# Redesigning a minibinder against a mycobacterial TetR family regulator

Target sequence: QTELVLAAQPTLTQIDSMDGVEQWAQAILANHDVPGGPFGSMAAELKNDPAYQPALAAAFGQWQSLLADGLIRMQDRGHLDPHEDPQRLAAAVLATLHGGMLMGRATMDITVLRDSLEMALDSIRRALRD

Starting minibinder sequence: SREERVEEILDEIEARLREAVKEMAPAFASALRPEDEMSPQASKPLPGGATLILRLRISDLRLTARITAKAGDVEKTREFEVDLRKPS

Folding the sequences together gives this model.
């Protein structure tokens, strides 16, 4: 189940540069309403299933781990400030993204999610080495 | 009236935001630590010259949502808070 959710985000596992981060963000926007996507994976009929919430929590934890791994690869390649903490940066990025998902769902407006994603990407850009 | 329109906007947005927060809260609680903080916001123009402003704040595993709707000189804000560990 967790791997099926990650299959909707294949670019997340391949991140090793800022271009990879940008591609991940575009994939989120391009797939926002498909099953397993940000707006489509929260189907109302599944939220009363007692297994759903633990599975969702596990999937979000794996997204955070995979993004942190990507940021570590960027740091190892010299793209990211060596004093930056990739675990903390990944957590902040995903919290911002999830906030954008909440607001986008409330407004039924993909541009709200897009703006939040841009804010999340800016936090990574600020951590890039010159 | 503008007041009625503002209240209708707030009713609709609050209901959807509460439902989204309830659904996603366990995932937030699993992924965030109490020291993680974020304050995303969005501003969206609406038909007829109205404006919607959403401000979220997550800190200490609590989410505060402020929803502001403006139509002309009428402006109203609703606020609610959810403990992400106990979202109901």
């Amino acid at each position: 189940q967790t791997e099926l959710v990650l299959a909707a985000q294949p670019t997340l596992t391949q991140i090793d540069s800022m271009d990879g981060v940008e591609q991940w963000a575009q994939a989120i926007l391009a797939n926002h309403d498909v099953p397993g996507g940000p707006f489509g994976s929260m189907a109302a009929e599944l939220k009363n299933d007692p297994a759903y919430q633990p599975a969702l929590a596990a999937a979000f934890g794996q997204w955070q781990s995979l993004l942190a791994d990507g940021l570590i690869r960027m740091q190892d390649r010299g793209h990211l400030d060596p004093h930056e903490d990739p675990q903390r940066l990944a957590a902040a990025v995903l919290a911002t993204l999830h906030g954008g998902m909440l607001m986008g769902r409330a407004t039924m407006d993909i541009t709200v999610l897009r703006d939040s994603l841009e804010m999340a990407l800016d936090s990574i850009r600020r951590a890039l080495r010159d | 009236s503008r007041e009625e329109r503002v209240e209708e906007i707030l009713d609709e947005i609050e209901a959807r935001l509460r439902e989204a927060v309830k659904e996603m809260a366990p995932a937030f609680a699993s992924a965030l630590r109490p020291e993680d903080e974020m304050s995303p916001q969005a501003s969206k123009p609406l038909p007829g010259g109205a404006t919607l402003i959403l401000r979220l704040r997550i800190s200490d595993l609590r989410l505060t949502a402020r929803i502001t709707a403006k139509a002309g000189d009428v402006e109203k804000t609703r606020e609610f808070e959810v403990d992400l560990r106990k979202p109901s």

The target was a TetR family transcriptional regulator C-terminal domain-containing protein from Mycobacteroides abscessus. Its site was almost entirely helical. Target Leu56, Phe60, Ala95, Leu102, Met103 and Ala106 provided a nonpolar surface, accompanied by the charged Lys47, Arg88, Arg105 and Asp109. The 88-residue binder met this surface with its first helix, the following loop and two strands.

Every structure and every effect on binding described here came from computation, not experiment. Each variant was made from the best design so far and compared with it.

## 1. Leu17Met + Arg33Leu

These changes were predicted to be harmless but brought no gain. In the binder's helix, Met17 retained leucine's contacts with target Leu102 and Ala106 and added Met103. In its loop, Leu33 touched target Ala95, whereas arginine had lain near the similarly charged target Arg88. The pose shifted, and other contacts came and went. Neither change was kept.

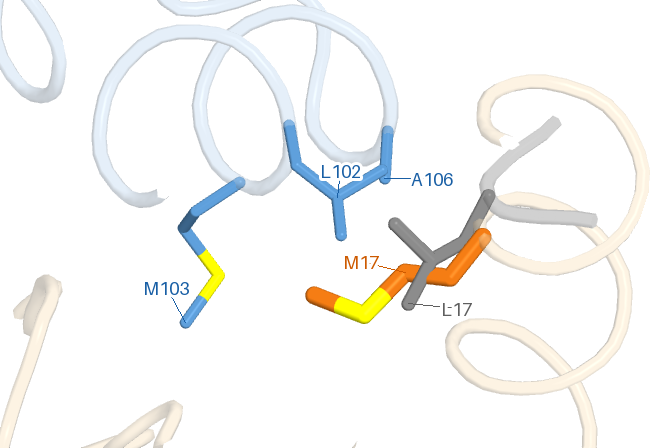
Leu17Met beside target Leu102, Met103 and Ala106, with the old side chain gray, the new one orange and target residues blue. Here and below, any dashes link polar atoms that lie close in one sampled model; some don't hold up in repeat predictions, and the text doesn't count them.

## 2. Pro40Ile

Predicted affinity rose. In the binder's first strand, proline had rested against target Gly99 and Met103. Isoleucine gave up Gly99, kept Met103 and reached Thr96, Ser116 and Met119. Its branched hydrocarbon probably filled this patch more completely, and it also suits a strand better than proline does. This variant became the best design so far.

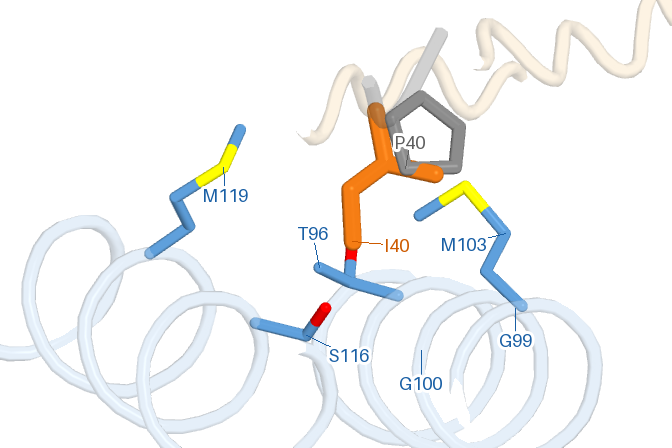
Pro40Ile with target Thr96, Gly99, Met103, Ser116 and Met119.

## 3. Ala31Ile + Leu54Ile

Predicted binding was stronger, and both changes were carried forward. At the end of the binder's helix, Ala31 had touched only target Phe60. Ile31 also reached Gln64, Ala91 and Leu94, and its backbone hydrogen-bonded to target Arg88. In the second strand, binder Ile54 kept target Met103 but lost Thr107. Filling nonpolar space at position 31 seemed the likelier source of the gain, although neither change was tested alone.

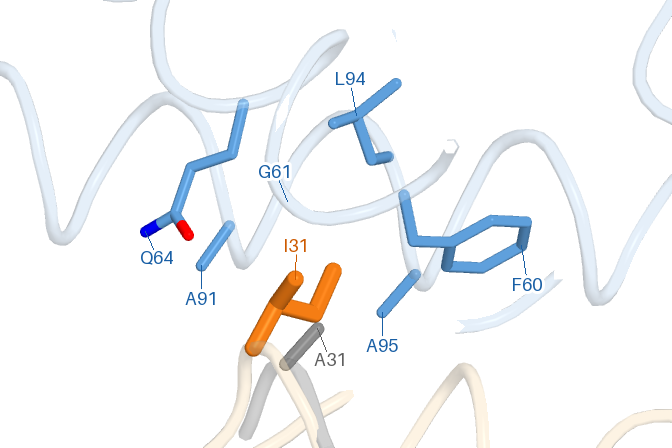
Ala31Ile with target Phe60, Gln64, Ala91 and Leu94.

## 4. Ile13Met + Lys22Gln

The pair was predicted to be tolerated, with no benefit, and was not adopted. Binder Met13 added target Ala106 to isoleucine's contact with Thr107. Farther along the helix, position 22 hydrogen-bonded to target Gln53 through its backbone, so glutamine could serve as lysine had.

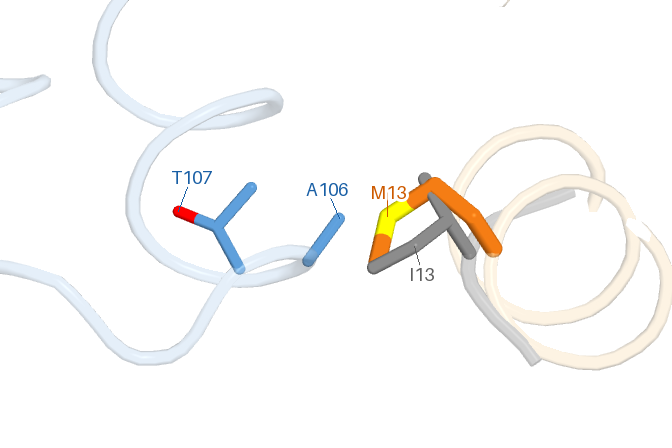
Ile13Met beside target Ala106 and Thr107.

## 5. Met38Val

Predicted affinity was essentially unchanged. Valine in the binder's first strand covered target Ala95 and Thr96 just as methionine had, suggesting that a short nonpolar side chain sufficed here. Met38 stayed.

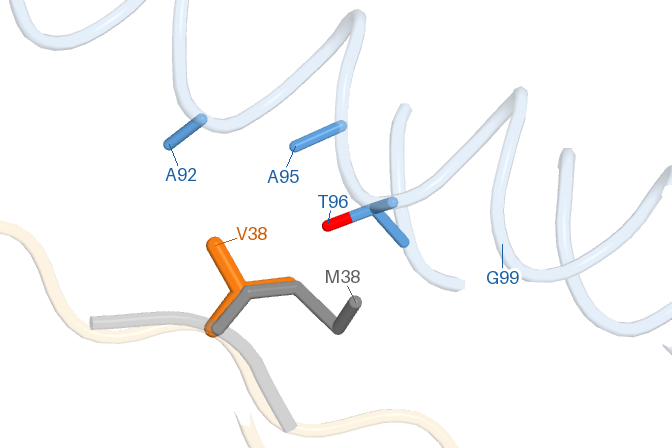
Met38Val near target Ala92, Ala95 and Thr96.

## 6. Met24Ile + Leu56His

Predicted affinity fell sharply, and the variant was discarded. In the binder's helix, Met24 had spanned target Leu56, Phe60, His98 and Leu102, but isoleucine reached only the last two. In the second strand, binder His56 kept target Gly99 and Met103 and added Leu102, placing a polar ring against a nonpolar surface. Either the shorter reach or the buried polarity could have been responsible.

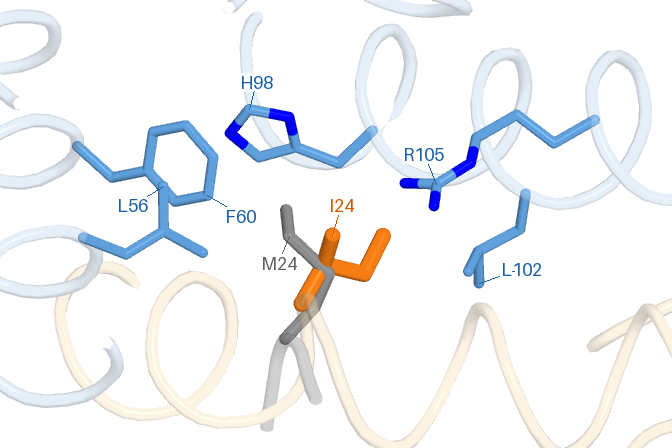
Met24Ile with target Leu56, Phe60, His98 and Leu102.

## 7. Arg16Asn + Ala20Leu + Glu23Arg + Met24Glu

Together, these helix changes were computed to be favorable. Binder Leu20 lay against target Arg105 and Ala106, whereas alanine had only grazed Leu102. Binder Glu24 lost target Phe60 but kept Leu56, His98 and Leu102, and took over the hydrogen bond to Tyr52 from binder Glu23. Binder Arg23 rested against target Tyr52 and Lys47, despite sharing the lysine's charge. Binder Asn16 still touched target Ala106, without arginine's hydrogen bond to its backbone.

Added nonpolar contact and a relocated hydrogen bond may have outweighed the costs, but no single change could be credited. All four were carried forward.

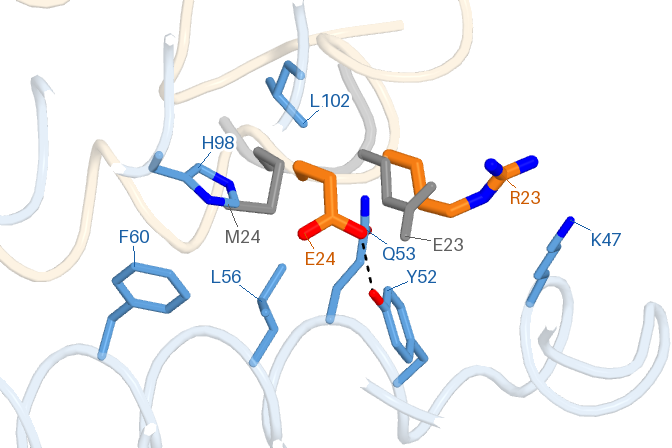
Met24Glu and Glu23Arg with target Lys47, Tyr52, Gln53, Leu56, His98 and Leu102.

## 8. Ser39Arg

This change was computed to be neutral. Serine in the binder's first strand had only brushed target Met119, and arginine found no consistent partner, probably because the position lay outside the main interface. Serine was retained.

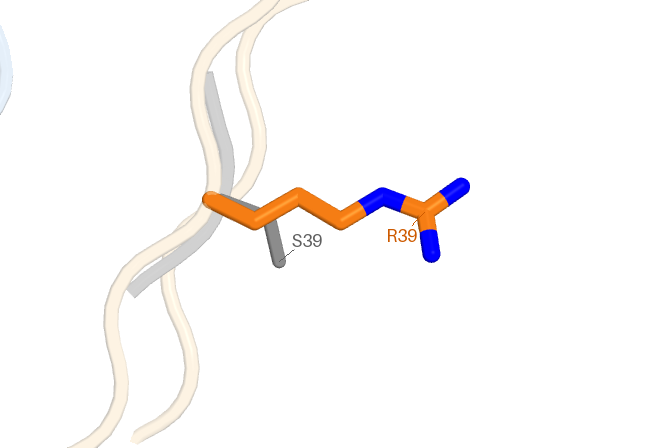
Ser39Arg, with no target residue near enough to be drawn.

## 9. Leu20Val + Arg23Glu + Ser30Lys + Ile40Pro

Predicted binding was much weaker. Restoring proline at binder position 40 left only glancing contact with target Thr96, Met103, Ser116 and Met119, undoing a change that had helped on its own. Binder Lys30 lacked serine's hydrogen bond to the backbone of target Ala57, and binder Val20 traded target Ala106 for Leu102. Binder Glu23 and Glu24 both formed salt bridges with target Arg105, but the hydrogen bond to Tyr52 disappeared. The new charge pairs evidently did not compensate, and the set was rejected.

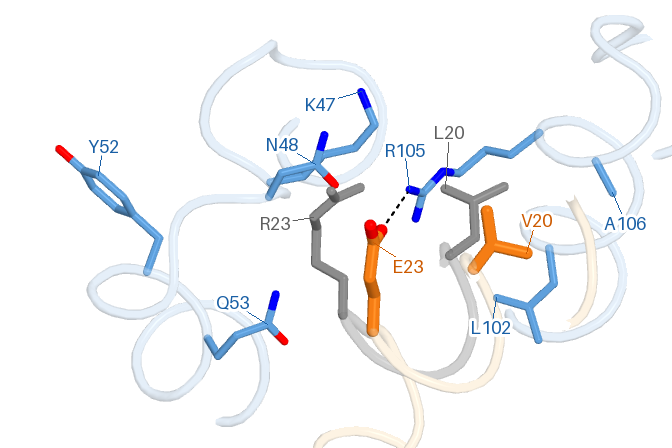
Arg23Glu and Leu20Val with target Lys47, Tyr52, Leu102, Arg105 and Ala106.

## 10. Gln41Ile

Predicted binding stayed about the same. Both side chains at this position in the binder's first strand merely skimmed target Met103 and Met119, so the added hydrophobicity apparently had little to act on. Gln41 remained.

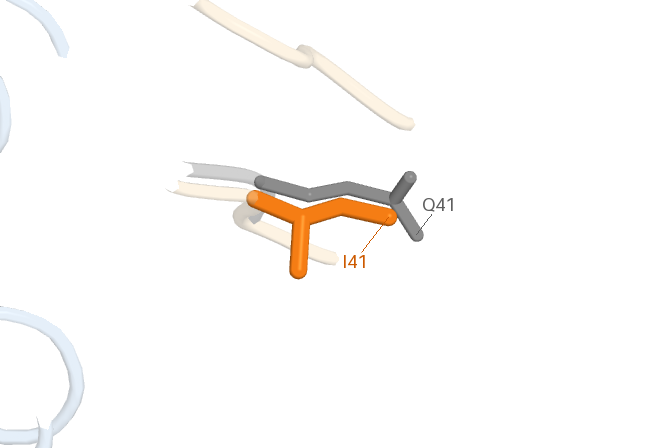
Gln41Ile, with no target residue in drawing range.

## 11. Leu32Phe

This change was predicted to be severely damaging and was dropped. In the binder's loop, phenylalanine touched target Ala95 just as leucine had, so the local contacts did not explain the result. Elsewhere, binder Glu24 lost target Tyr52, and the backbone of binder Lys22 lost its hydrogen bond to target Gln53. The bulky ring may have disturbed the seating of the helix.

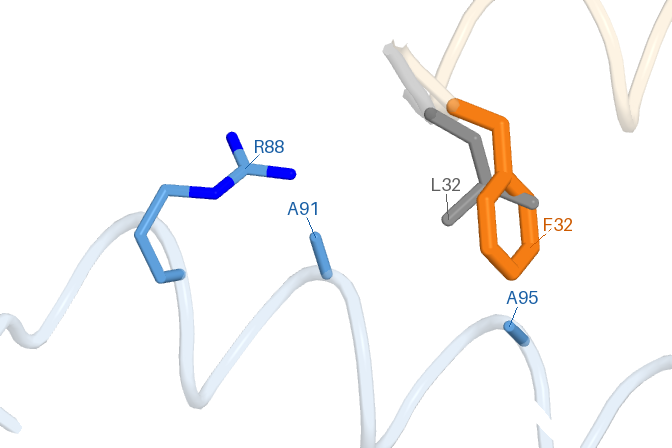
Leu32Phe near target Arg88, Ala91 and Ala95.

## 12. Asn16Lys + Lys44Phe

A large fall in predicted affinity followed. Binder Lys16 touched target Ala106 as asparagine had. In the first strand, binder Phe44 contacted target Thr107, Asp109 and Val112, but could not form lysine's salt bridge with Asp109. The helix also lost hydrogen bonds to target Gln53. The missing charge pair was a plausible cause, though position 16 may have contributed. Neither change was kept.

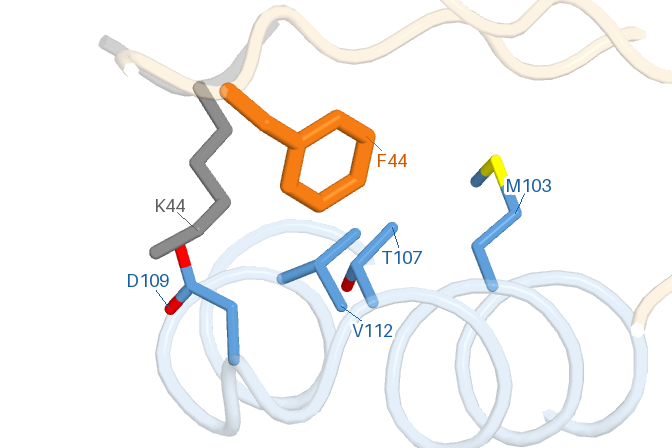
Lys44Phe with target Met103, Thr107, Asp109 and Val112.

## 13. Ala27Met

The change was computed to be unfavorable. Alanine in the binder's helix had nestled against target Leu56, Phe60 and His98. Methionine, although larger, lost His98, and nearby contacts rearranged, with binder Glu24 now pairing with target Lys47 and Arg105. The helix probably sat too close to the target here to accommodate a long side chain. Ala27 stayed.

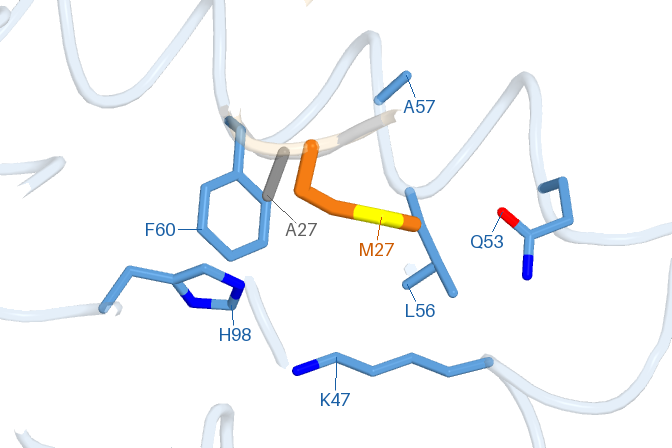
Ala27Met with target Leu56, Ala57, Phe60 and His98.

## 14. Lys44Glu

Predicted binding was weaker, so lysine was retained. Binder Glu44 still touched target Asp109 and added Val112, but two neighboring negative charges replaced the salt bridge. This isolated change supported the inference from variant 12 that a positive charge suited this position.

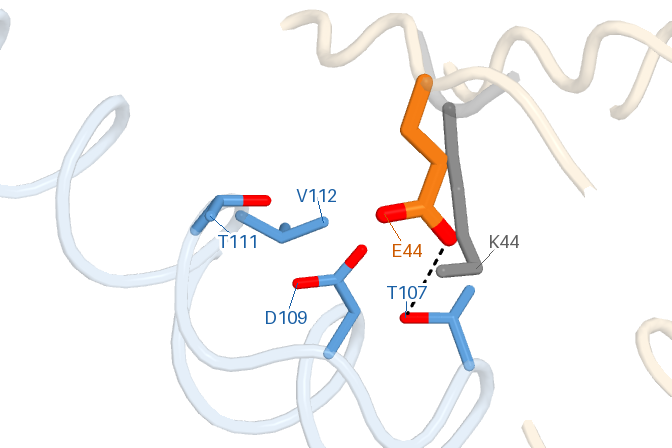
Lys44Glu near target Thr107, Asp109 and Val112.

## 15. Leu17Asp + Met38Arg

The pair was predicted to be very harmful and was discarded. The variant could not be placed on the target reliably, so its contacts were unknown. Previously, binder Leu17 had covered target Leu102 and Ala106, and binder Met38 had covered target Ala95 and Thr96. Burying a charge strips away its water, which could have been costly at either of these uncharged patches.

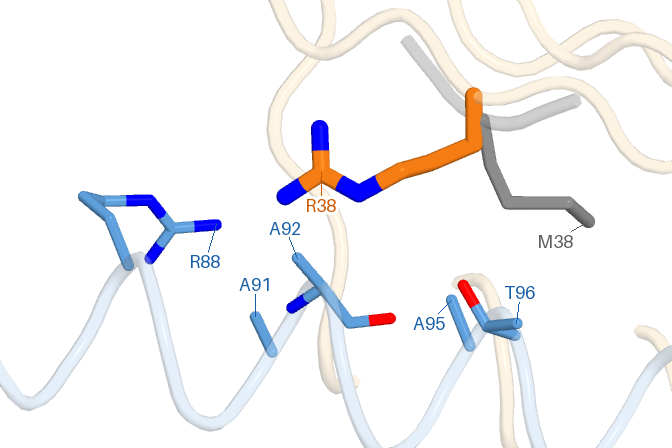
Met38Arg near target Arg88, Ala95 and Thr96, with the variant laid onto the earlier design's pose.

## 16. Ile54Tyr

Predicted affinity fell. Tyrosine in the binder's second strand kept target Met103 and added Val112, but binder Glu24 lost target His98 and binder Lys22 lost its backbone hydrogen bond to target Gln53. The larger, more polar ring may have fitted less well than leucine or isoleucine and nudged the helix. Ile54 was kept.

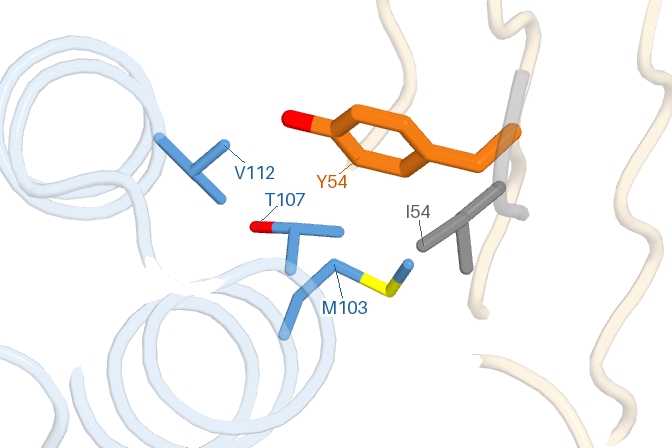
Ile54Tyr with target Met103, Thr107 and Val112.

## 17. Glu24Asn + Asp36Phe

These changes were computed to be strongly unfavorable and were not adopted. Binder Asn24 hydrogen-bonded to target His98 and kept Leu102, but no longer reached Tyr52 or Leu56. In the loop, binder Phe36 touched target Ala92 and Ala95 at the expense of aspartate's salt bridge with Arg88. Either loss could have mattered. Like isoleucine in variant 6, asparagine may have been too short for position 24.

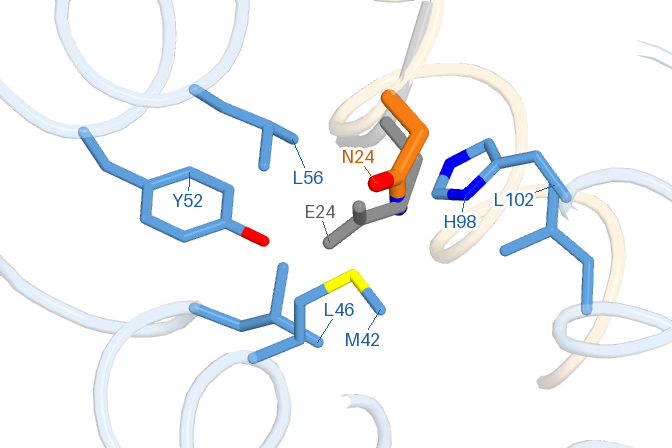
Glu24Asn with target Tyr52, Leu56, His98 and Leu102.

## 18. Arg33Trp

The change was predicted to be harmful. Tryptophan in the binder's loop lay against target Arg88, as arginine had, without the electrostatic repulsion. These contacts did not account for the decline. Leucine had been tolerated here as part of variant 1, so the bulk of the ring was a possible cause. Arg33 remained.

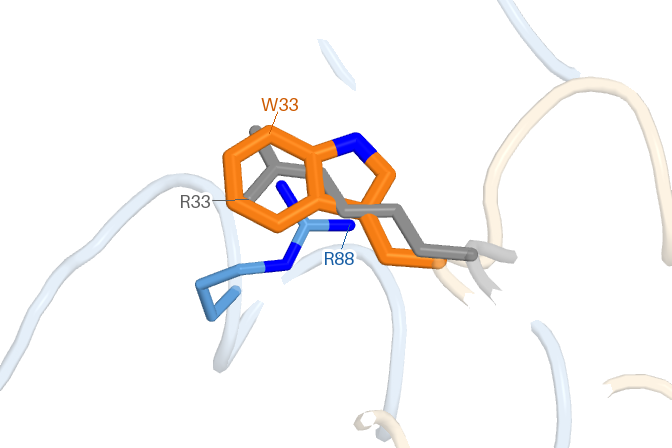
Arg33Trp beside target Arg88.

## 19. Leu17Val + Ser30Leu

Predicted binding was far weaker, and the pair was rejected. Binder Val17 scarcely reached target Leu102 and Ala106, which leucine and methionine had both covered. Binder Leu30 lost serine's hydrogen bond to the backbone of target Ala57 and only skimmed Ala57, Ala58, Gly61 and Gln64. The helix seemed to have loosened at both points, though the two effects could not be separated.

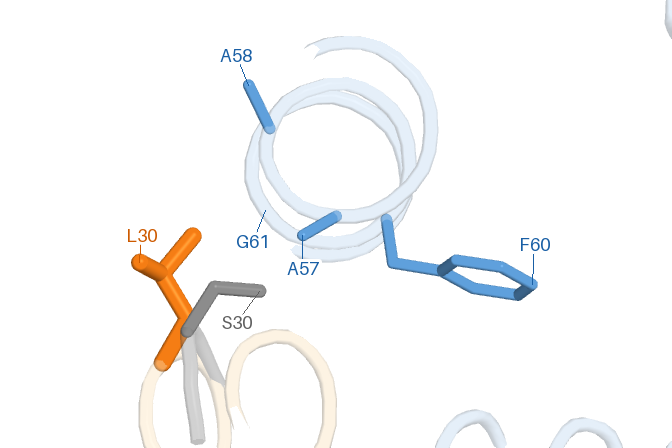
Ser30Leu with target Ala57, Ala58, Phe60 and Gly61.

## The final design

The best design overall was variant 7, which carried Arg16Asn + Ala20Leu + Glu23Arg + Met24Glu + Ala31Ile + Pro40Ile + Leu54Ile. Its predicted binding was much stronger than that of the starting design, and its interface was modelled with confidence.

Final minibinder sequence: SREERVEEILDEIEANLRELVKREAPAFASILRPEDEMSIQASKPLPGGATLIIRLRISDLRLTARITAKAGDVEKTREFEVDLRKPS

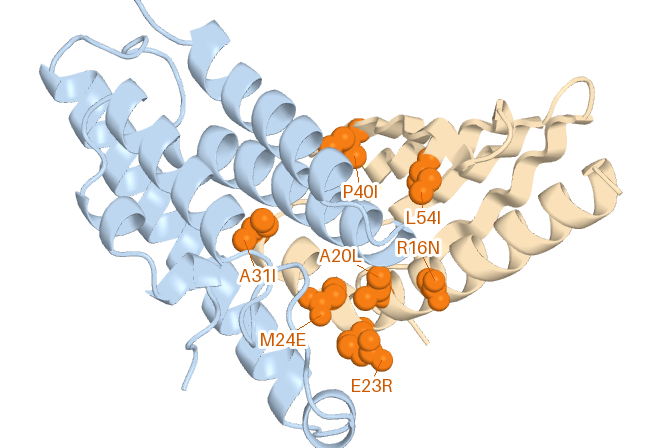
The final complex, with the target pale blue, the binder pale orange and side chains that differ from the start as orange spheres.

## What this target wants from a binder

The predictions favored nonpolar side chains sized to the available space. The clearest case was binder Ile40, against target Thr96, Met103, Ser116 and Met119. With evidence only from combined changes, they also favored binder Ile31 against target Phe60 and Leu94, binder Leu20 against target Arg105 and Ala106, and leucine or methionine at binder position 17 against target Leu102. Aliphatic residues at binder positions 54 and 56 covered target Met103, and a small one sufficed at binder position 38.

Among polar contacts, the predictions favored a positive binder Lys44 opposite target Asp109. Less certainly, they favored binder Glu24 reaching target Tyr52, binder Ser30 bonding to the backbone of target Ala57, and binder Asp36 pairing with target Arg88.

They disfavored enlarging binder Ala27, placing aromatic rings at binder positions 32, 33 or 54, and putting proline at 40 or a negative charge at 44. Combined changes also cautioned against shortening binder residues 17 or 24 and against adding charged or polar groups at 17, 38 or 56. The changes tried at binder positions 39 and 41 offered no predicted gain.